Fitting a nanobody to a phage gp6-like head-tail connector protein

The helical site on this gp6-like head-tail connector, a phage protein from Carnobacteriaceae, posed a mixed chemical problem. Its aspartates and glutamates, which are costly to remove from water without polar partners, shared a surface with tyrosines and aliphatic side chains that favor burial. A nanobody had to accommodate both. All structures and outcomes here were computed, so experiments might show something different.

Target sequence: MNTNDLIAELLPKVKRHLRITWEYQDDEVKDMVEEGMAYFESIAGPCDFEQGLALTLLKDYCRYYWNGSVSFFEENYRHMLLNLQITNAKKRVER

Starting nanobody: QVQLQESGGGLVQPGGSLRLSCSASGSTFNIYGMGWYRQALGKQRELVANIKLSGRAKYIDSVKGRFTISRDNAKNMVYLQMNSLKPEDTAVYFCNARAFGSGLGYQRLDYWGQGTQVTVSS

Here is the predicted structure of the unmutated complex.
């Protein structure tokens, strides 16, 4: 699945999480989702954003970002971010 | 550390075209977006266009339909094709890259090239 297809699949999930019911900001939400995916991959390597921990973190990151609080995200999610790093490292070793 | 190098600026008549190029080198793996800004004499630097890793691009209204931003991720290059140039497009054009810092700690970093002059005059 290419990045644009993944963003399109994630868009409704993130909008639901943020309680966004309108469409005129979809480009802004897509930008946020794409930046969020890049953020998590910069700290934890390749991620599976279709499910699991990476999806959960992405949705919560987007909520913080949308509400202007993203600078507090790492402080509040430190343990989950470490778990993401560990999980992704295990996947790389297992093939 | 990212280093950016612009090229392609010059003097052109109204209605003419220029293609700007920007190469990125160094630690480019954390770049999440690239773009072009411009600064006219006596004015603040303003966004012209940006492009995401996915290829999604955005433009300010005054350049829509005339300018096209593109990138080659394999070569770490970004381009700005400028058509139908107007005197008000005269400015120094800067390449920009945005990256996250490595490791934990939310940090967004901006890298800038030295700029390339575009002059549109009759």
């Amino acid at each position: 699945m290419n990045t644009n297809d993944l963003i399109a699949e994630l868009l409704p999930k993130v909008k639901r999480h943020l309680r966004i019911t309108w469409e005129y900001q979809d480009d802004e939400v897509k930008d946020m989702v794409e930046e969020g995916m890049a953020y998590f991959e910069s700290i934890a390597g390749p991620c599976d954003f279709e499910q699991g921990l990476a999806l959960t973190l992405l949705k919560d990151y987007c909520r913080y970002y949308w509400n202007g609080s993203v600078s507090f995200f790492e402080e509040n999610y430190r343990h989950m971010l470490l778990n993401l790093q560990i999980t992704n490292a295990k996947k790389r070793v297992e093939r | 550390q990212v280093q950016l190098q612009e090229s392609g600026g010059g003097l052109v008549q109204p209605g003419g075209s220029l293609r700007l190029s920007c190469s990125a080198s160094g630690s480019t793996f954390n770049i999440y977006g690239m773009g072009w800004y411009r600064q006219a004499l006596g004015k603040q630097r303003e966004l012209v266009a940006n492009i995401k890793l996915s290829g999604r691009a955005k433009y300010i209204d005054s350049v829509k339909g005339r300018f096209t931003i593109s990138r080659d991720n394999a070569k770490n290059m970004v381009y700005l094709q400028m058509n139908s140039l107007k005197p008000e497009d005269t400015a120094v054009y800067f390449c920009n890259a945005r990256a996250f810092g490595s490791g934990l700690g939310y940090q967004r970093l901006d890298y800038w090239g030295q700029g390339t002059q575009v002059t549109v005059s009759s």

Residues were numbered sequentially along each chain, not by an antibody scheme. In the starting model, the binder's second binding loop, CDR2, presented Lys52, Arg56 and Lys58 to the acidic patch around target Asp31 and Glu34. CDR1 rested against target Glu35, while CDR3 supplied Phe100, Leu104 and Tyr106 for packing and Arg108 for a salt bridge. Each variant was made from, and compared with, the best design so far, called the working design.

Variant 1. Y32F, in CDR1, ranked better and became the working design. Both rings lay against target Glu35, so the hydroxyl was dispensable for that contact. Removing it may have avoided partly burying a polar group, although the contacts themselves did not explain the gain.

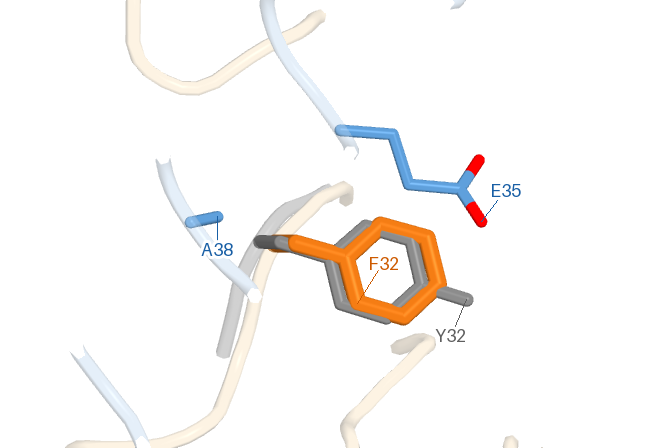
Y32F beside target Glu35 and Ala38, with the old side chain gray, the new one orange and target residues blue. Throughout, dashed lines are the polar contacts of just the one model drawn; a bond that most other predictions lack is treated as absent in the text.

Variant 2. F100M, in CDR3, greatly underperformed in silico and was dropped. Phe100 had covered target Glu35, Ala38 and Tyr39, whereas the methionine variant could not be placed reliably on the target. A flexible chain was probably a poor substitute for a broad, rigid ring, even though both are hydrophobic.

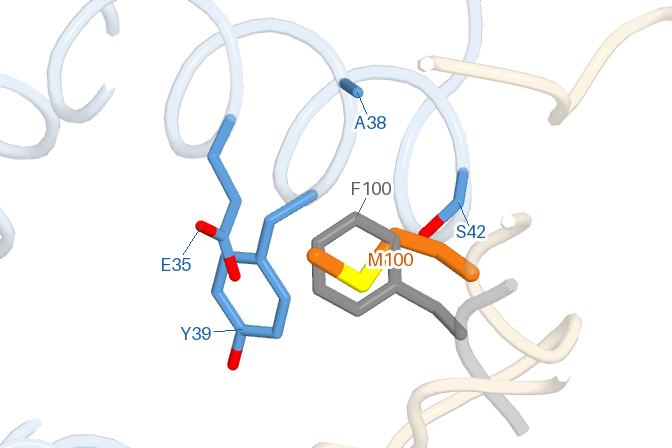
F100M with target Glu35, Ala38, Tyr39 and Ser42.

Variant 3. The CDR2 pair L53F and S54R ranked worse and was not kept. Ser54 had hydrogen-bonded to target Asn4 and Glu34; Arg54 instead reached target Met37 and formed a salt bridge with Glu41. Phe53 lost the backbone hydrogen bond from Leu53 to target Glu34. The new charge pair and some added packing elsewhere apparently did not repay the lost bonds.

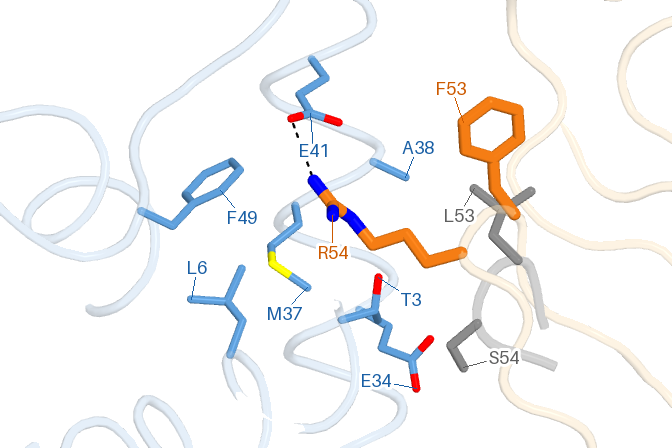
L53F and S54R near target Thr3, Glu34, Met37 and Glu41.

Variant 4. Together, Y106M and R108Q in CDR3 were expected to reduce affinity sharply, and both were discarded. Tyr106 had nestled among target Tyr39, Tyr61, Val70 and Glu74, hydrogen-bonding to Glu35 and Tyr61. Arg108 had paired with target Glu35 and hydrogen-bonded to Tyr65. With both ring and charge gone, no dependable binding arrangement emerged, and their separate costs remained unknown.

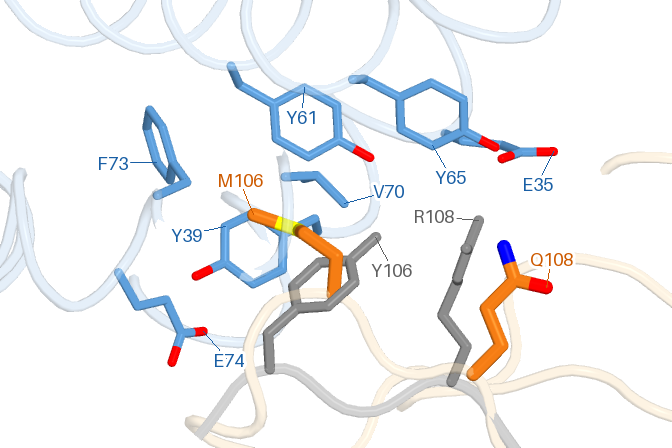
Y106M and R108Q among target Glu35, Tyr39, Tyr61 and Tyr65.

Variant 5. N30H in CDR1 with R108H in CDR3 ranked far worse, leaving the working design unchanged. His30 met target Ser42 more fully than asparagine had, but His108 offered only a hydrogen bond to target Glu35, losing the salt bridge and the bond to Tyr65. Histidine is shorter than arginine and usually neutral, which plausibly suited this carboxylate poorly.

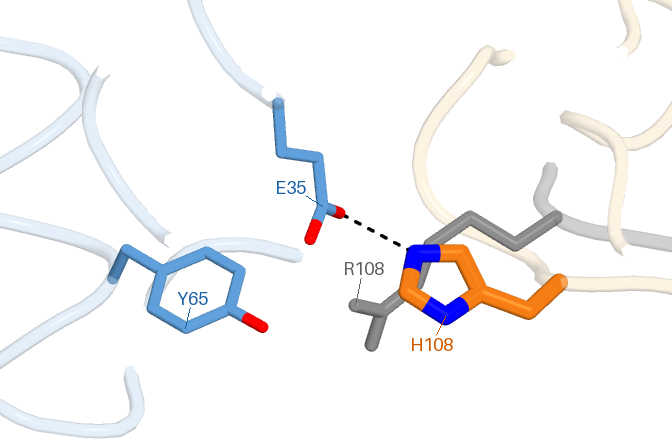
R108H beside target Glu35 and Tyr65.

Variant 6. N30I in CDR1 with S102I in CDR3 outperformed the working design in silico, and both were carried forward. Asn30 had only grazed target Ser42, whereas Ile30 settled against Ala38 and Ser42. Ile102 made little contact itself, but neighboring Gly103 gained a backbone-to-backbone hydrogen bond with target Ser42, and binder Phe32 reached target Ala38. This closer fit seemed to outweigh the loss of some CDR2 contacts.

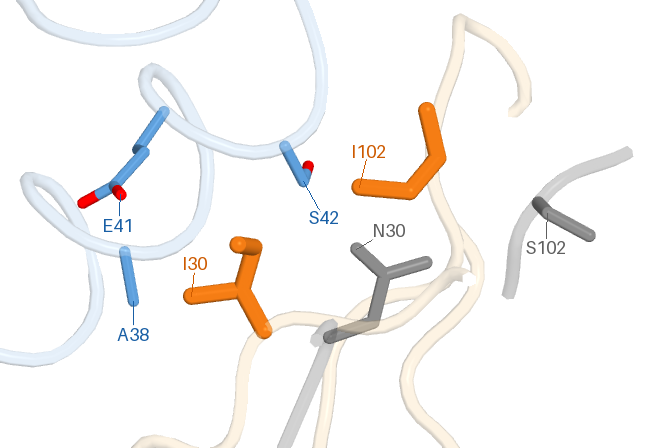
N30I and S102I near target Ala38, Glu41 and Ser42.

Variant 7. S54F in CDR2 and G105F in CDR3 ranked far worse together and were set aside. Phe54 spread across target Thr3, Ile7, Glu34 and Met37 but gave up serine's hydrogen bonds. Phe105 merely brushed target Glu74, to which Gly105 had made a backbone hydrogen bond. Added hydrophobic surface apparently could not replace the polar contacts that small residues allowed.

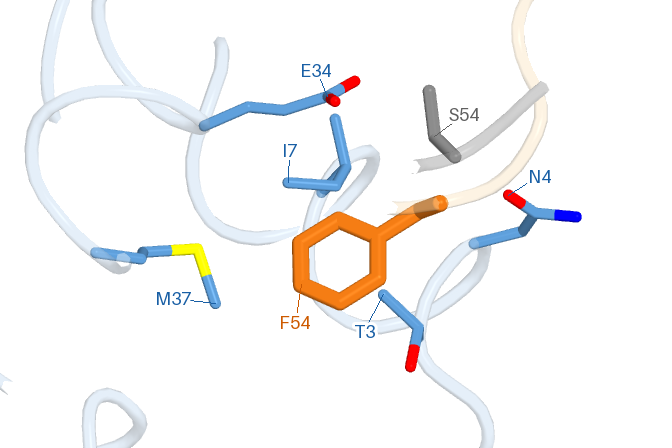
S54F among target Thr3, Asn4, Ile7, Glu34 and Met37.

Variant 8. For F32L in CDR1, a large loss of affinity was predicted, so phenylalanine stayed. Leucine still touched target Glu35 but no longer packed against Ala38. This single replacement suggested that the position needed the reach and flat shape of a ring as well as hydrophobicity.

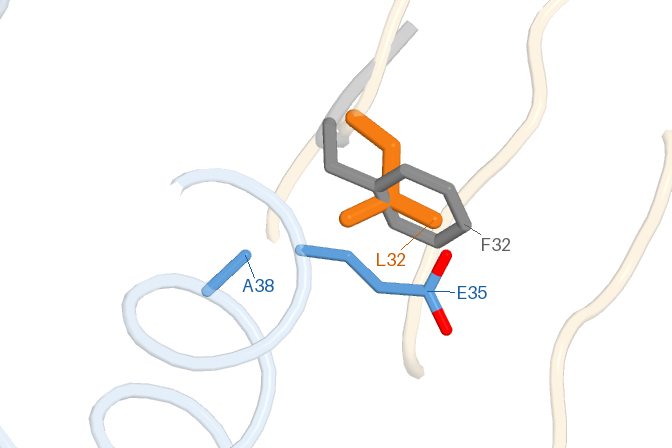
F32L beside target Glu35 and Ala38.

Variant 9. I30T in CDR1 with G103L in CDR3 underperformed badly in silico and was dropped. The smaller, more polar Thr30 lost target Ala38 and only skimmed Ser42. Leu103 traded glycine's backbone bond with target Ser42 for a glancing contact with Ile43. Either replacement could have loosened the fit along this helix.

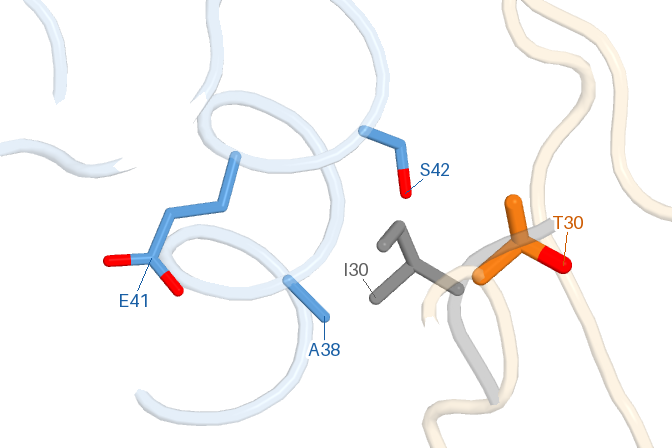
I30T with target Ala38, Glu41 and Ser42.

Variant 10. Combining F32I in CDR1 with Y106F in CDR3 ranked far worse, and neither was retained. Ile32, like leucine, lost target Ala38. Phe106 remained among target Tyr39, Tyr61 and Val70 but lacked the hydroxyl to bond with Tyr61, and it lost contact with Glu74. The bond from binder Gly103 to target Ser42 also disappeared, so the cost could not be assigned to the hydroxyl alone.

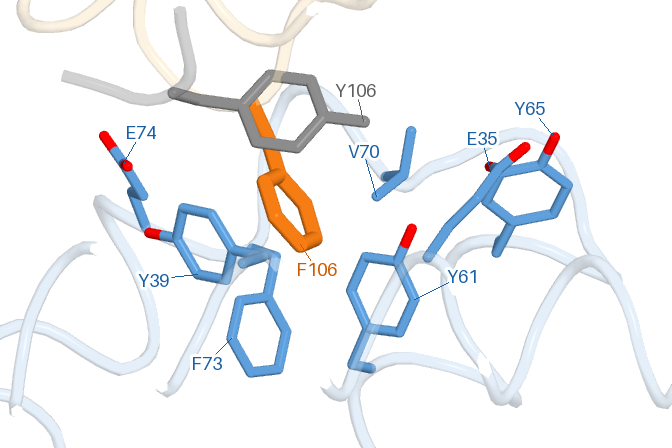
Y106F among target Tyr39, Tyr61, Val70 and Glu74.

Variant 11. L104F, in CDR3, was expected to enhance affinity and entered the working design. Leucine had contacted target Ile43 and Leu81. Phenylalanine kept both and extended to target Glu74, Arg78, Leu82 and Gln85. The larger ring probably filled this patch better, where even charged residues offered carbon chains to pack against.

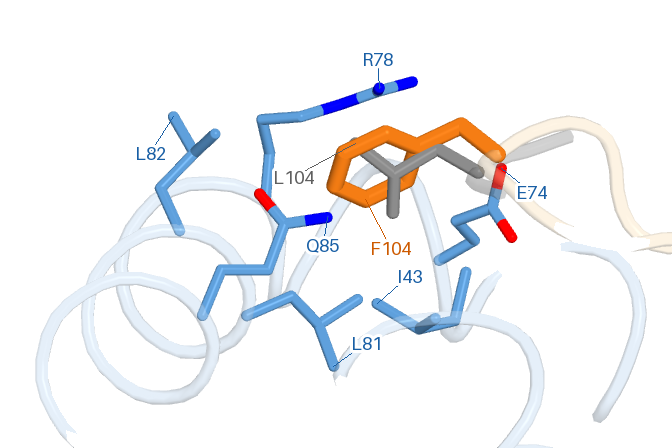
L104F among target Ile43, Glu74, Arg78, Leu81, Leu82 and Gln85.

Variant 12. The CDR3 replacements F100Y, F104L and R108Y together ranked far worse and were discarded. Tyr100 kept its packing and added hydrogen bonds to target Glu35 and Tyr61, but binder Tyr106 lost its own bond to that tyrosine. Leu104 held no consistent contact, and Tyr108 gave up the salt bridge to target Glu35. The new bonds seemed too little compensation for these losses.

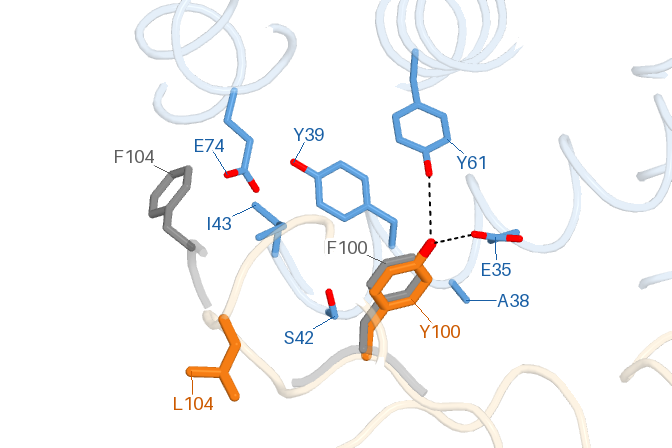
F100Y and F104L near target Glu35, Tyr39, Ile43, Tyr61 and Glu74.

Variant 13. S54G in CDR2 with G103S in CDR3 was expected to reduce affinity greatly and was not adopted. Gly54 preserved a backbone hydrogen bond to target Glu34 but lost the side-chain bond. Ser103 lost the backbone link to target Ser42, as leucine had, perhaps because the loop needed a conformation most accessible to glycine.

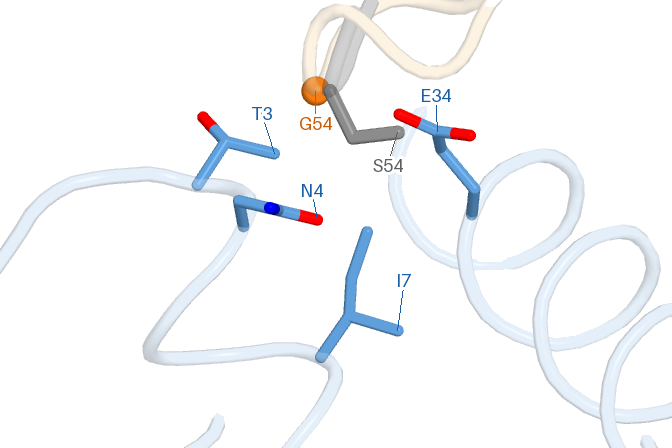
S54G near target Thr3, Asn4, Ile7 and Glu34.

Variant 14. K52R in CDR2 with G101P in CDR3 ranked better, and both were kept. Lys52 had lain against target Asp31 and Glu34; Arg52 formed a salt bridge with Asp31, while binder Arg56 gained one with target Asp27. Pro101, like glycine, only grazed target Ser42. Better charge pairing, a stiffer loop or both could have accounted for the gain.

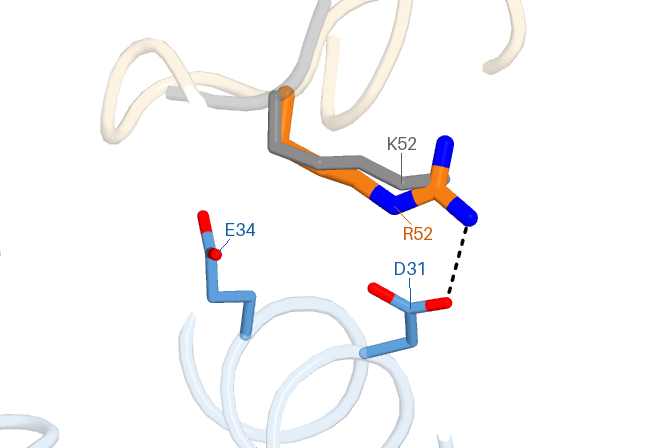
K52R beside target Asp31 and Glu34.

Variant 15. F32Y in CDR1, with F100M and I102F in CDR3, strongly underperformed in silico, so the working design stood. Tyr32 preserved the contacts with target Glu35 and Ala38, and Phe102 sat more fully against target Ser42, but Met100 lost target Ala38. Earlier single replacements had favored phenylalanine at binder positions 32 and 100, making both changes plausible contributors.

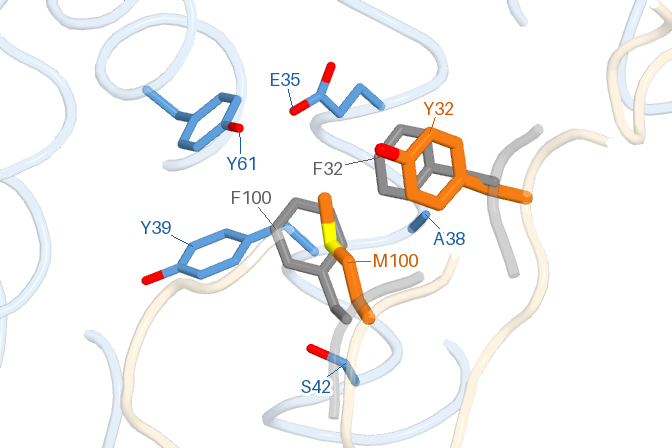
F100M and F32Y near target Glu35, Ala38 and Tyr39.

Variant 16. F100M, tried alone in the updated CDR3, again ranked far worse and was dropped. This time methionine could be placed, touching target Ala38 and Tyr39 but missing Glu35. It apparently could not cover the whole surface that the ring spanned, and improvements elsewhere had not made that ring dispensable.

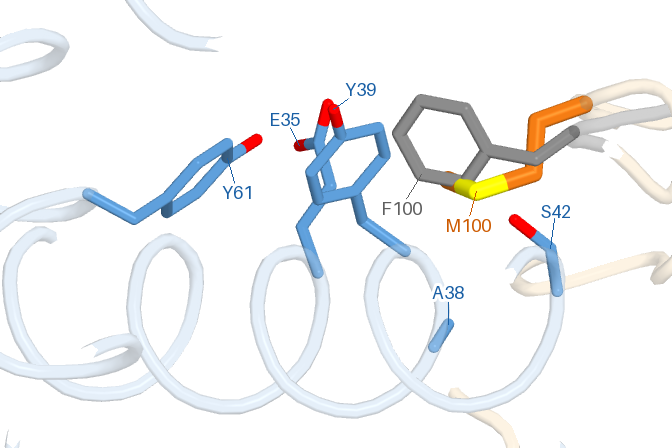
F100M beside target Glu35, Ala38, Tyr39 and Tyr61.

Variant 17. With R108S in CDR3, predicted affinity fell steeply, and arginine was retained. Arg108 had made a salt bridge with target Glu35 and a hydrogen bond with Tyr65, whereas serine yielded no trustworthy model of the complex. This variant isolated the position and suggested that arginine's length, charge or both mattered.

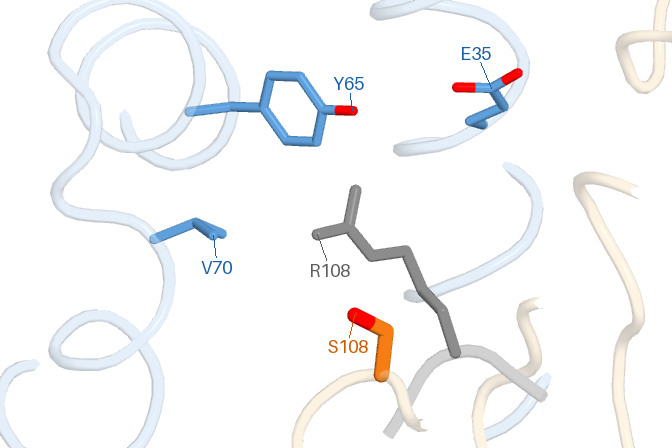
R108S near target Glu35, Tyr65 and Val70.

Variant 18. F29V and G33L in CDR1, with L53T in CDR2, outperformed the working design in silico and were all kept. Binder positions 29 and 33 had no persistent target contact before or after, and position 53 only brushed target Glu34. Elsewhere, binder Ser54, Tyr106 and Arg108 gained packing with target Thr3, Glu74 and Glu35, respectively, while Arg108 lost its bond to target Tyr65. The replaced residues' own contacts did not explain the gain, which may have come from altered loop shape.

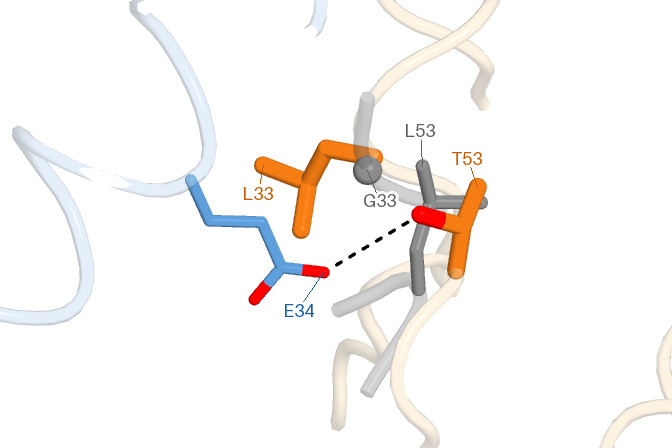
L53T and G33L with target Glu34.

Variant 18 was the best design overall and ranked far better than the start. It carried F29V, N30I, Y32F, G33L, K52R, L53T, G101P, S102I and L104F.

Final nanobody: QVQLQESGGGLVQPGGSLRLSCSASGSTVIIFLMGWYRQALGKQRELVANIRTSGRAKYIDSVKGRFTISRDNAKNMVYLQMNSLKPEDTAVYFCNARAFPIGFGYQRLDYWGQGTQVTVSS

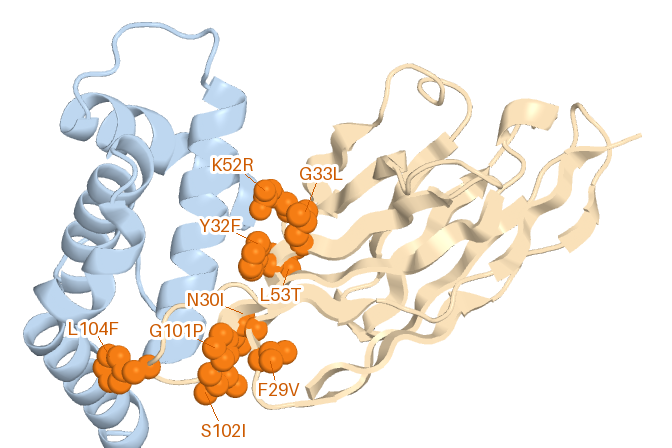
The final complex, with the target pale blue, the binder pale orange and side chains that differed from the start as orange spheres.

Against this target, the predictions favored aromatic packing supported by well-placed positive charges. Single replacements gave the firmest evidence: binder Phe32 over target Glu35 and Ala38, binder Phe100 across those residues and target Tyr39, binder Phe104 on the patch around target Ile43 and Leu81, and binder Arg108 paired with target Glu35.

Combined replacements more tentatively favored the binder's hydrophobic Ile30, hydrogen-bonding Ser54 and Tyr106, and Gly103 and Gly105, whose backbones bonded to target Ser42 and Glu74. Basic side chains at binder positions 52, 56 and 58 complemented the acidic patch of target Asp27, Asp31 and Glu34. The predictions argued against swapping the interface rings for aliphatic chains, removing the charge at binder position 108, or adding bulk at the expense of existing hydrogen bonds.